Designing a minibinder against a viral A-type inclusion protein from Arsenicibacter rosenii

The target is a protein from Arsenicibacter rosenii annotated as a viral A-type inclusion protein, and the sequence used may be a single domain of it.

Target sequence: MLLAFTACQSKTEQHEHHHGGAAKVVAEIDSVGQLEQEILAIHDSIMPQMSELMRLKKTVSAKIEATKDEAVKKGGLAVSGELEQADQAMMSWMNQYNGDTLKKLQPAQAMAYLRDQHGKVTEMRRTMHTSIDHAKAYVQP

The binder is an 83-residue minibinder with this starting sequence: EEDEEEEEEERQRRRRLKMWLGYLIIYMEELLANPGSDVDREELEELKELFEEVYKEYKDATVGDEFRKVWNLLEKLLNKLEQ

A model of the two together, with the target as the first chain:
């Protein structure tokens, strides 16, 4: 059982360490530049939505000022806060994302940094989509 | 050689410039699209076109002097808004 497991199908740590898919992993993850490009592409996909976000801030604000309904005003203030938070999240992410430091890291450290940043930029995208969706619903008659 | 170190620093600035140019181009588009904004539209359109040109050309290029030129023009725009 021990040798059959190790020698036949499972491999030992010698030839089937966790980089058993090493060719796949090396081809894609060795490209630190590729993962960074994916992160930047996510950021670039969000940027056109910033235009709509900024327009919605104004439209929401106008509806808040025009309404006499306390519930509509309260809902508008909440939506306006979400739009502001999404805008600040974009600026904060751009300010803290440090491609300069990336170039000075060893590949494993660079990959760890980029995986963390991928999660952060993805969360920013979700925040952006949510705030815009809520604002669109709010400004519809 | 010092070329390698300078090229690396300029690549890093290029990435920052590209991100901020994208954001600032959108900001300028919103100012231009707002009929109530109190801005010099011809100057702003020229500035936006300059930022778009830099954005398009600098995805792989050195950004040292062009980055400074672009930021100086943006600073002038922002100072006019304070008046």
């Amino acid at each position: 059982m021990l040798l059959a497991f190790t020698a036949c199908q499972s491999k030992t740590e010698q030839h089937e360490h966790h980089h058993g898919g090493a060719a796949k992993v090396v081809a894609e993850i060795d490209s630190v530049g590729q993962l960074e490009q994916e992160i930047l592409a996510i950021h670039d996909s969000i940027m056109p939505q910033m235009s709509e976000l900024m327009r919605l801030k104004k439209t929401v604000s106008a509806k808040i000022e025009a309404t006499k309904d306390e519930a509509v005003k309260k809902g508008g203030l909440a939506v306006s806060g979400e739009l502001e938070q999404a805008d600040q999240a974009m600026m904060s992410w751009m300010n803290q994302y440090n491609g300069d430091t990336l170039k000075k890291l060893q590949p494993a450290q660079a990959m760890a940094y980029l995986r963390d940043q991928h999660g952060k930029v993805t969360e920013m995208r979700r925040t952006m989509h949510t705030s815009i969706d809520h604002a669109k619903a709010y400004v519809q008659p | 050689e010092e070329d390698e170190e300078e090229e690396e620093e300029e690549r890093q600035r290029r990435r920052r410039l590209k991100m901020w140019l994208g954001y600032l181009i959108i900001y300028m588009e919103e100012l231009l699209a707002n009929p109530g904004s109190d801005v010099d539209r011809e100057e702003l359109e020229e500035l936006k076109e300059l930022f778009e040109e830099v954005y398009k050309e600098y995805k792989d290029a050195t950004v040292g002097d062009e980055f400074r030129k672009v930021w100086n023009l943006l600073e002038k725009l922002l100072n006019k808004l304070e008046q």

The site on the target is mostly helical. It is rich in methionine (M47, M50, M54, M90, M91 and M94) and also holds polar and charged residues such as E36, H43, R55, K58, D87, N95 and K103.

Every structure here, and every gain, loss or tie, is a computational estimate rather than a measurement. Each trial is compared with the parent sequence, the best design up to that point. The first parent has no reliably predicted position on the target. Substituted positions are always the binder's and lie in its first helix unless noted.

Trial 1 substitutes Y to V at position 23, and the modeled complex is destabilized. Valine removes the aromatic ring and hydroxyl, but neither design docks convincingly, so the loss cannot be traced to a contact.

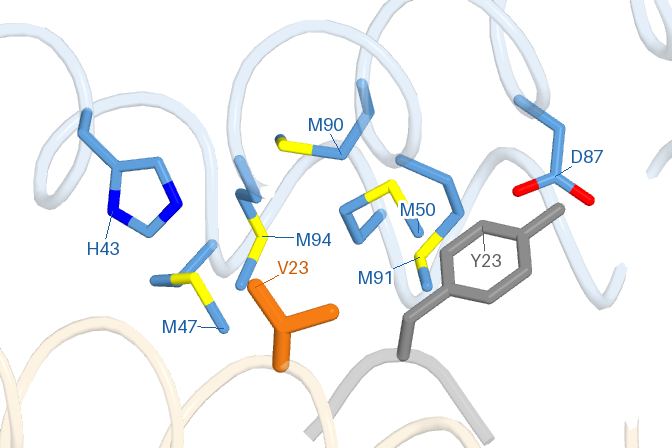
Y to V at position 23 with target H43, M47, M50, D87, M90, M91 and M94; close-ups show the old side chain in gray, the new in orange and target residues in blue. Throughout, dashed lines are the polar contacts of just the one model drawn; the description keeps to bonds found in a majority of the models.

Carrying Y to G at position 23, the complex in trial 2 appears less stable than the parent's in the model. Glycine has no side chain and tends to loosen helices, either of which could matter. The placement stays uncertain.

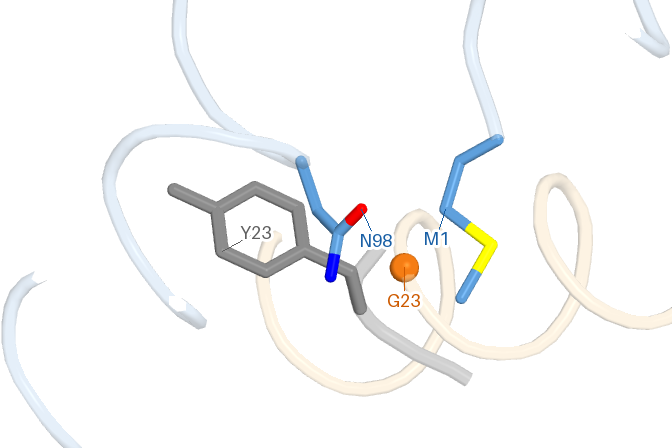
Y to G at position 23 with target M1 and N98, the old binder overlaid on the new pose.

Trial 3 combines Y to R at position 23 with I to Y at position 26, a pair predicted to be detrimental to binding. One adds charge and the other bulk, but there are still no dependable contacts to explain the result.

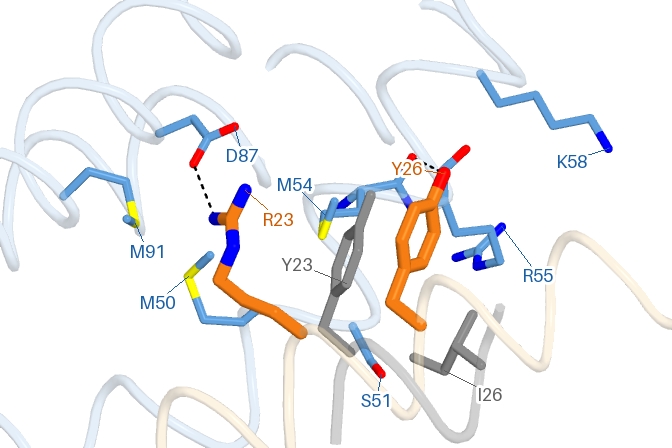
Y to R at position 23 and I to Y at position 26 with target M50, S51, M54, R55, K58, D87 and M91, the old binder overlaid on the new pose.

In trial 4, our model estimates that W to H at position 20 boosts binding. The binder now takes a well-defined position, with its H20 resting against target M94 and hydrogen bonding to target N95. A smaller, more polar ring plausibly suits this meeting of hydrophobic and polar surfaces. This design becomes the parent.

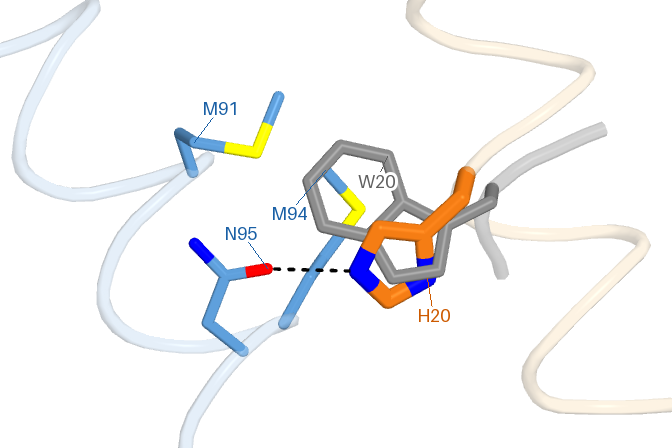
W to H at position 20 with target M91, M94 and N95.

Upon R to K at position 13 and Y to Q at position 27 in trial 5, modeling suggests that the binder retains about the same affinity. Either residue at 13 only grazes target D100, and either at 27 lies against target M54. Binder L50, in the second helix, gains target M91, while binder Y23 and N34 lose target M54 and K58, respectively. These changes may offset each other, and the parent is kept.

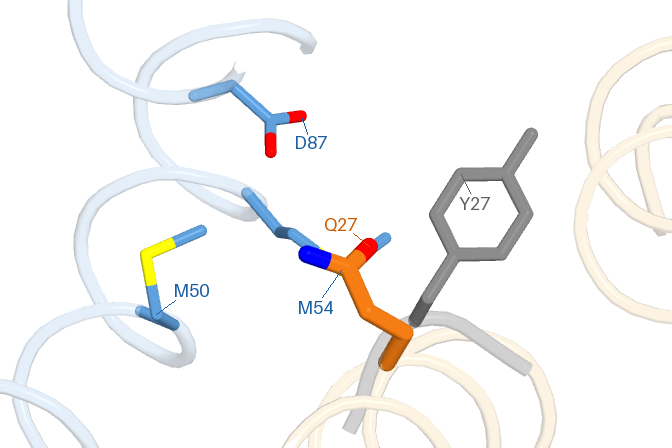
Y to Q at position 27 with target M50, M54 and D87.

When M to Q at position 19 is modeled in trial 6, the complex is strongly destabilized. The methionine sits against target H43, W93 and M94, whereas the variant cannot be placed reliably. This particular parent may depend on that hydrophobic contact.

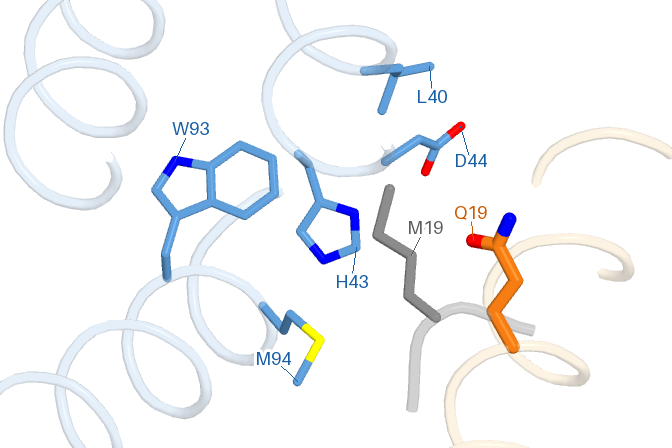
M to Q at position 19 with target L40, H43, D44, W93 and M94, the variant overlaid on the parent's pose.

With M to S at position 19 and Y to R at position 27, the predicted complex in trial 7 appears far less stable, and its docking is uncertain. Serine is probably too short to replace methionine's packing, and arginine puts a charge where tyrosine meets target M54. Their effects cannot be separated.

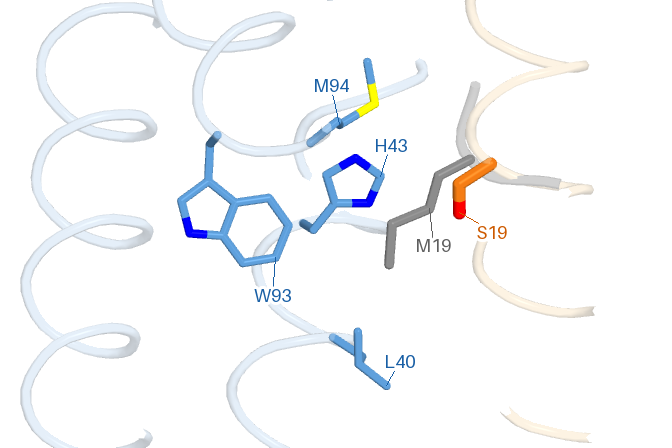
M to S at position 19 with target L40, H43, W93 and M94, the variant overlaid on the parent's pose.

Trial 8 pairs R to K at position 16 with G to Q at position 22, which the model judges likely to benefit binding. Arginine's salt bridge to target D100 gives way to a lysine that lies along target N95 and hydrogen bonds to the backbone of target N95 and Y97. Glycine only brushes target M47, and glutamine makes no lasting contact, though it may steady the helix. Binder E5 also reaches target K103. Both substitutions enter the parent, with neither credited alone.

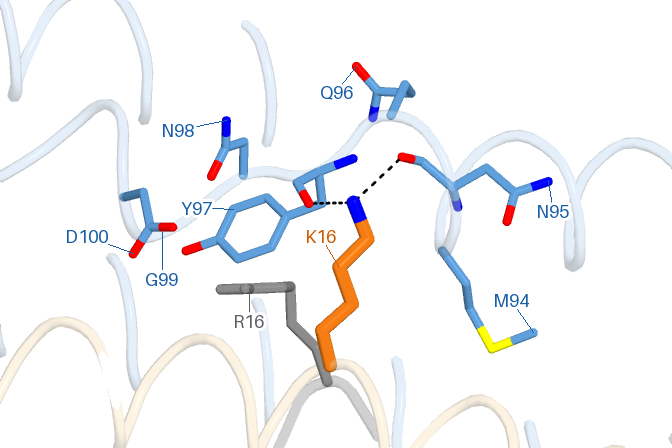
R to K at position 16 with target M94, N95, Q96, Y97, N98, G99 and D100.

For trial 9, our model estimates that E to R at position 9 with R to Q at position 15 diminishes binding. Position 9 moves from target K103 to D100. Position 15 loses its salt bridge to target E36 and most of its contact with target L40, a plausible cost of a shorter, neutral side chain. Binder E5 and M19 also lose target K103 and W93, respectively, so the cause is not isolated.

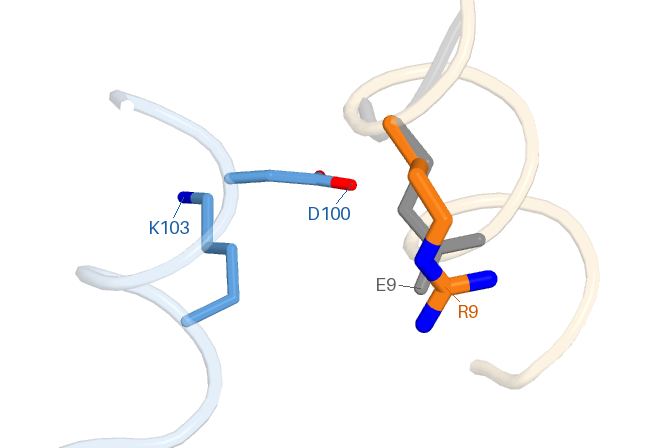
E to R at position 9 with target D100 and K103.

Upon E to K at position 8 in trial 10, the binder is predicted to lose affinity. Lysine makes fuller contact with target K103 than the glutamate does, but this brings two positive charges together, and repulsion may outweigh the packing.

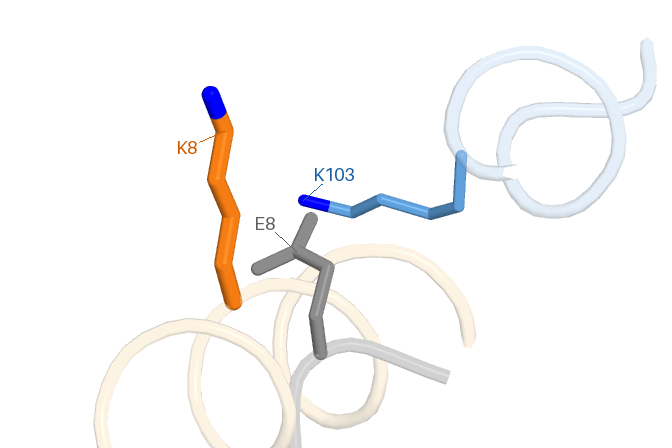
E to K at position 8 with target K103.

When trial 11 models I to M at position 26, the complex is greatly destabilized and no longer has a dependable pose. Isoleucine fits against target M47, M50 and S51. Methionine is also hydrophobic, so the compact, beta-branched shape may be what matters.

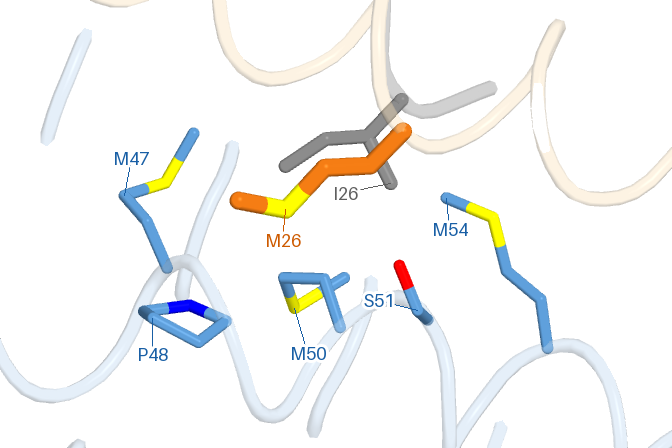
I to M at position 26 with target M47, P48, M50, S51 and M54.

Carrying E to W at position 5 and Y to S at position 23, the modeled complex in trial 12 appears much less stable, with no clear placement. In the parent, binder E5 contacts target K103, including a backbone hydrogen bond. Binder Y23 lies among target M47, M50, M54, M91 and M94 and hydrogen bonds to target D87. Serine could hardly fill that space, although the tryptophan may contribute to the loss.

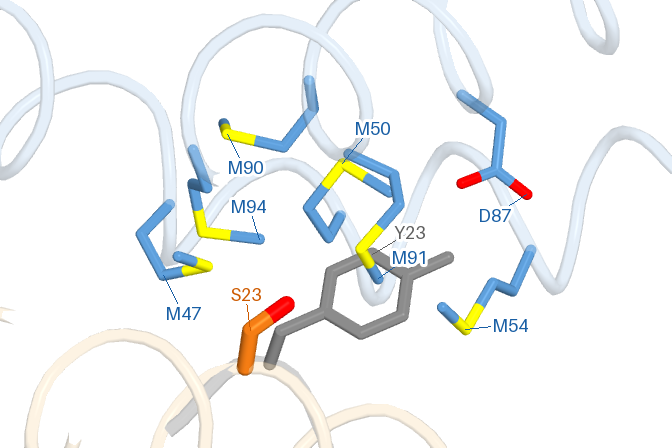
Y to S at position 23 with target M47, M50, M54, D87, M90, M91 and M94, the variant overlaid on the parent's pose.

In trial 13, M to L at position 19 is predicted to be highly detrimental to binding. The variant has no trustworthy docking. Leucine is shorter and branches early, so it may not reach target H43, W93 and M94 as methionine does.

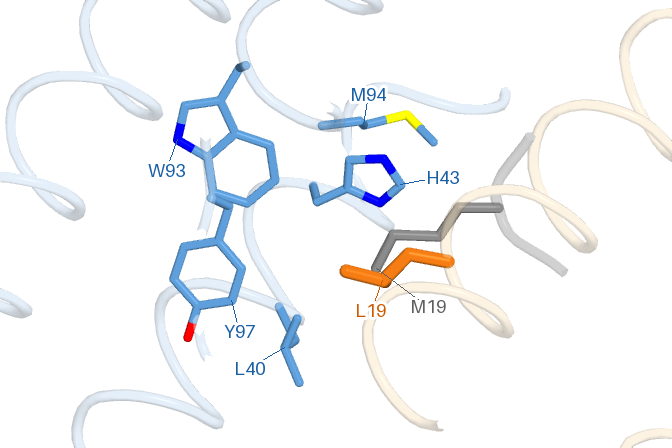
M to L at position 19 with target L40, H43, W93, M94 and Y97.

Trial 14 returns to M to Q at position 19, and our model estimates that it boosts binding. Glutamine, similar to methionine in length, keeps target H43 and M94 but gives up W93. The binder shifts, and its E5 and E9 leave target K103. These contacts do not explain the gain. The parent differs from that of trial 6 only by binder K16 and Q22, so the reversal points to a dependence on one or both. Q19 is carried forward.

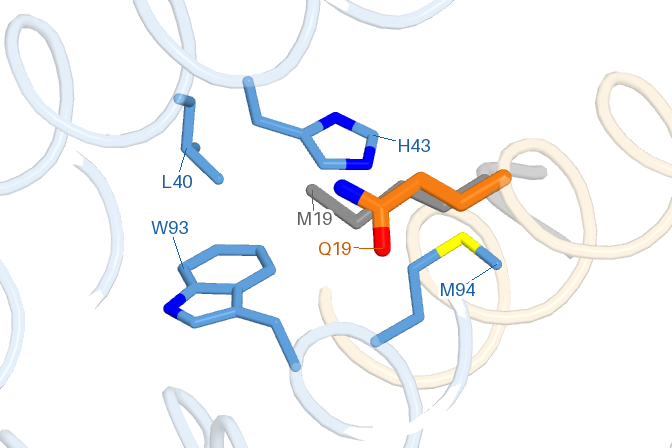
M to Q at position 19 with target L40, H43, W93 and M94.

Upon Y to I at position 23 and I to L at position 26 in trial 15, modeling suggests a large loss of affinity, and the pose becomes unreliable. Isoleucine cannot make tyrosine's hydrogen bond to target D87 and offers less surface to the methionines, now including target M90. Leucine changes the shape presented to target M47, M50 and S51. Either could be responsible.

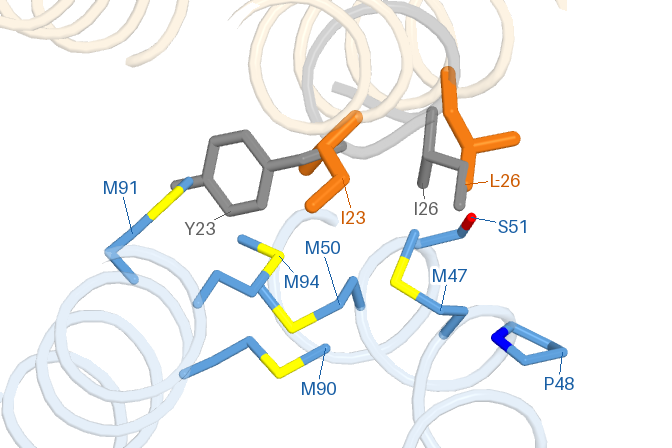
Y to I at position 23 and I to L at position 26 with target M47, P48, M50, S51, M90, M91 and M94.

When R to L at position 15 and Y to F at position 27 are modeled together in trial 16, the complex is destabilized. Leucine keeps target L40 but loses the arginine's contact with target Y97. Phenylalanine still meets target M54, which binder I26 also reaches as the pose shifts. As in trial 9, losing the long, charged arginine is a plausible but unisolated cause.

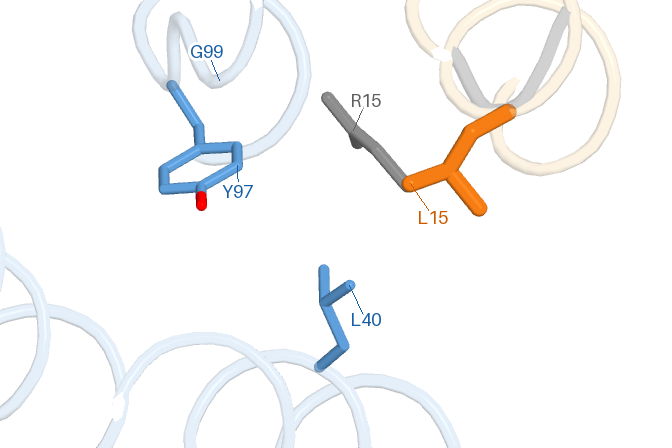
R to L at position 15 with target L40, Y97 and G99.

Carrying R to K at position 13 alone, the predicted complex in trial 17 appears about as stable as the parent's. The pose shifts, but neither side chain holds a contact with the target, and the charge is conserved. The parent stays.

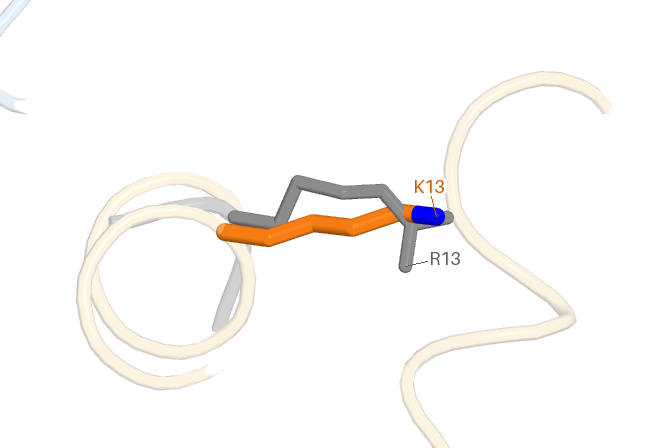
R to K at position 13, with no target residue close enough to be drawn.

Trial 18 combines Q to K at position 22 with L to E at position 50 in the second helix, and the model finds this very detrimental to binding. In this parent, binder Q22 rests on target M47 and binder L50 on target M91. Charges beside these methionines may be costly, though the variant docks too uncertainly to tell which matters.

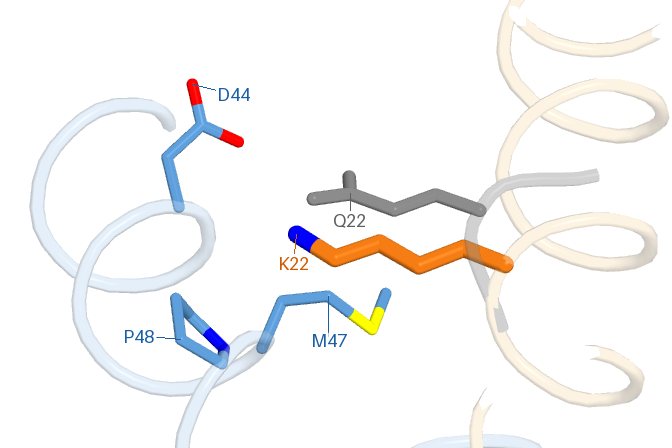
Q to K at position 22 with target D44, M47 and P48, the variant overlaid on the parent's pose.

In trial 19, our model estimates that Y to A at position 27 with E to V at position 30 boosts binding. Alanine still touches target M54. Valine gives up glutamate's hydrogen bond to target S51 and salt bridge to target R55, but keeps packing against target M54 and R55 and adds K58. The pose shifts, perhaps because smaller nonpolar side chains settle better against methionine and the hydrocarbon stems of the basic residues. The pair is kept, and the credit is shared.

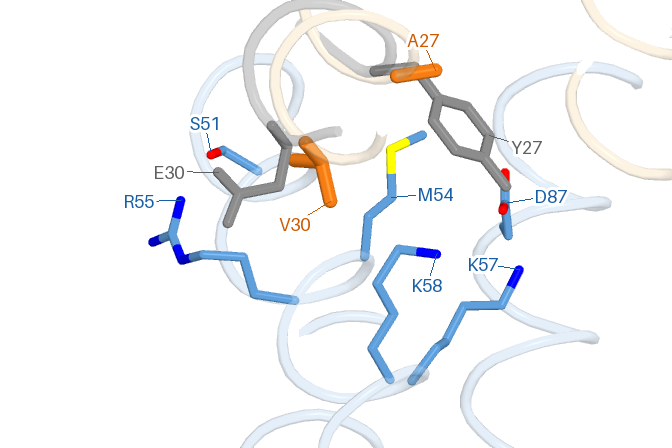
Y to A at position 27 and E to V at position 30 with target S51, M54, R55, K57, K58 and D87.

That design is the overall best, with a confidently modeled interface and much better predicted binding than the start. It carries the new binder residues K16, Q19, H20, Q22, A27 and V30.

Final sequence: EEDEEEEEEERQRRRKLKQHLQYLIIAMEVLLANPGSDVDREELEELKELFEEVYKEYKDATVGDEFRKVWNLLEKLLNKLEQ

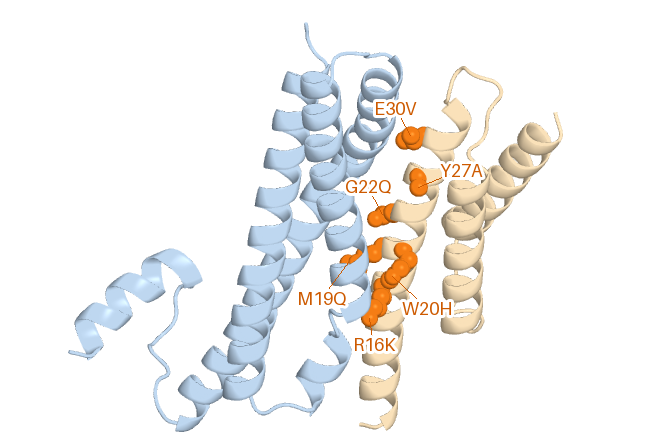
The final complex, with the target in pale blue, the binder in pale orange and side chains that differ from the start as orange spheres.

The predictions favor a helix laid along the target's methionines. At its center, they favor tyrosine at binder position 23, covering the methionine cluster and hydrogen bonding to target D87, and isoleucine at 26 against target M47, M50 and S51. Small nonpolar residues at binder 27 and 30 work together near target M54, while the second helix supplies L50 against target M91 and E43 in a salt bridge with target K58.

Toward the helix's N-terminus, the predictions favor polar side chains that also pack. These are histidine at binder 20 for target M94 and N95, lysine at 16 for the backbone of target N95 and Y97, and arginine at 15 for target E36 and L40. Binder Q12 also hydrogen bonds to target E36. Glutamine at 19 suits target H43 and M94, but is favored only with binder K16 and Q22 present. Position 13 accepts arginine or lysine.

The predictions argue against replacing binder Y23 or I26, even with other hydrophobic residues, against leucine at 19, and against a positive charge at 8 facing target K103. On the weaker evidence of paired substitutions, they also discourage removing binder R15, using serine at 19, or adding charges beside the target's methionines.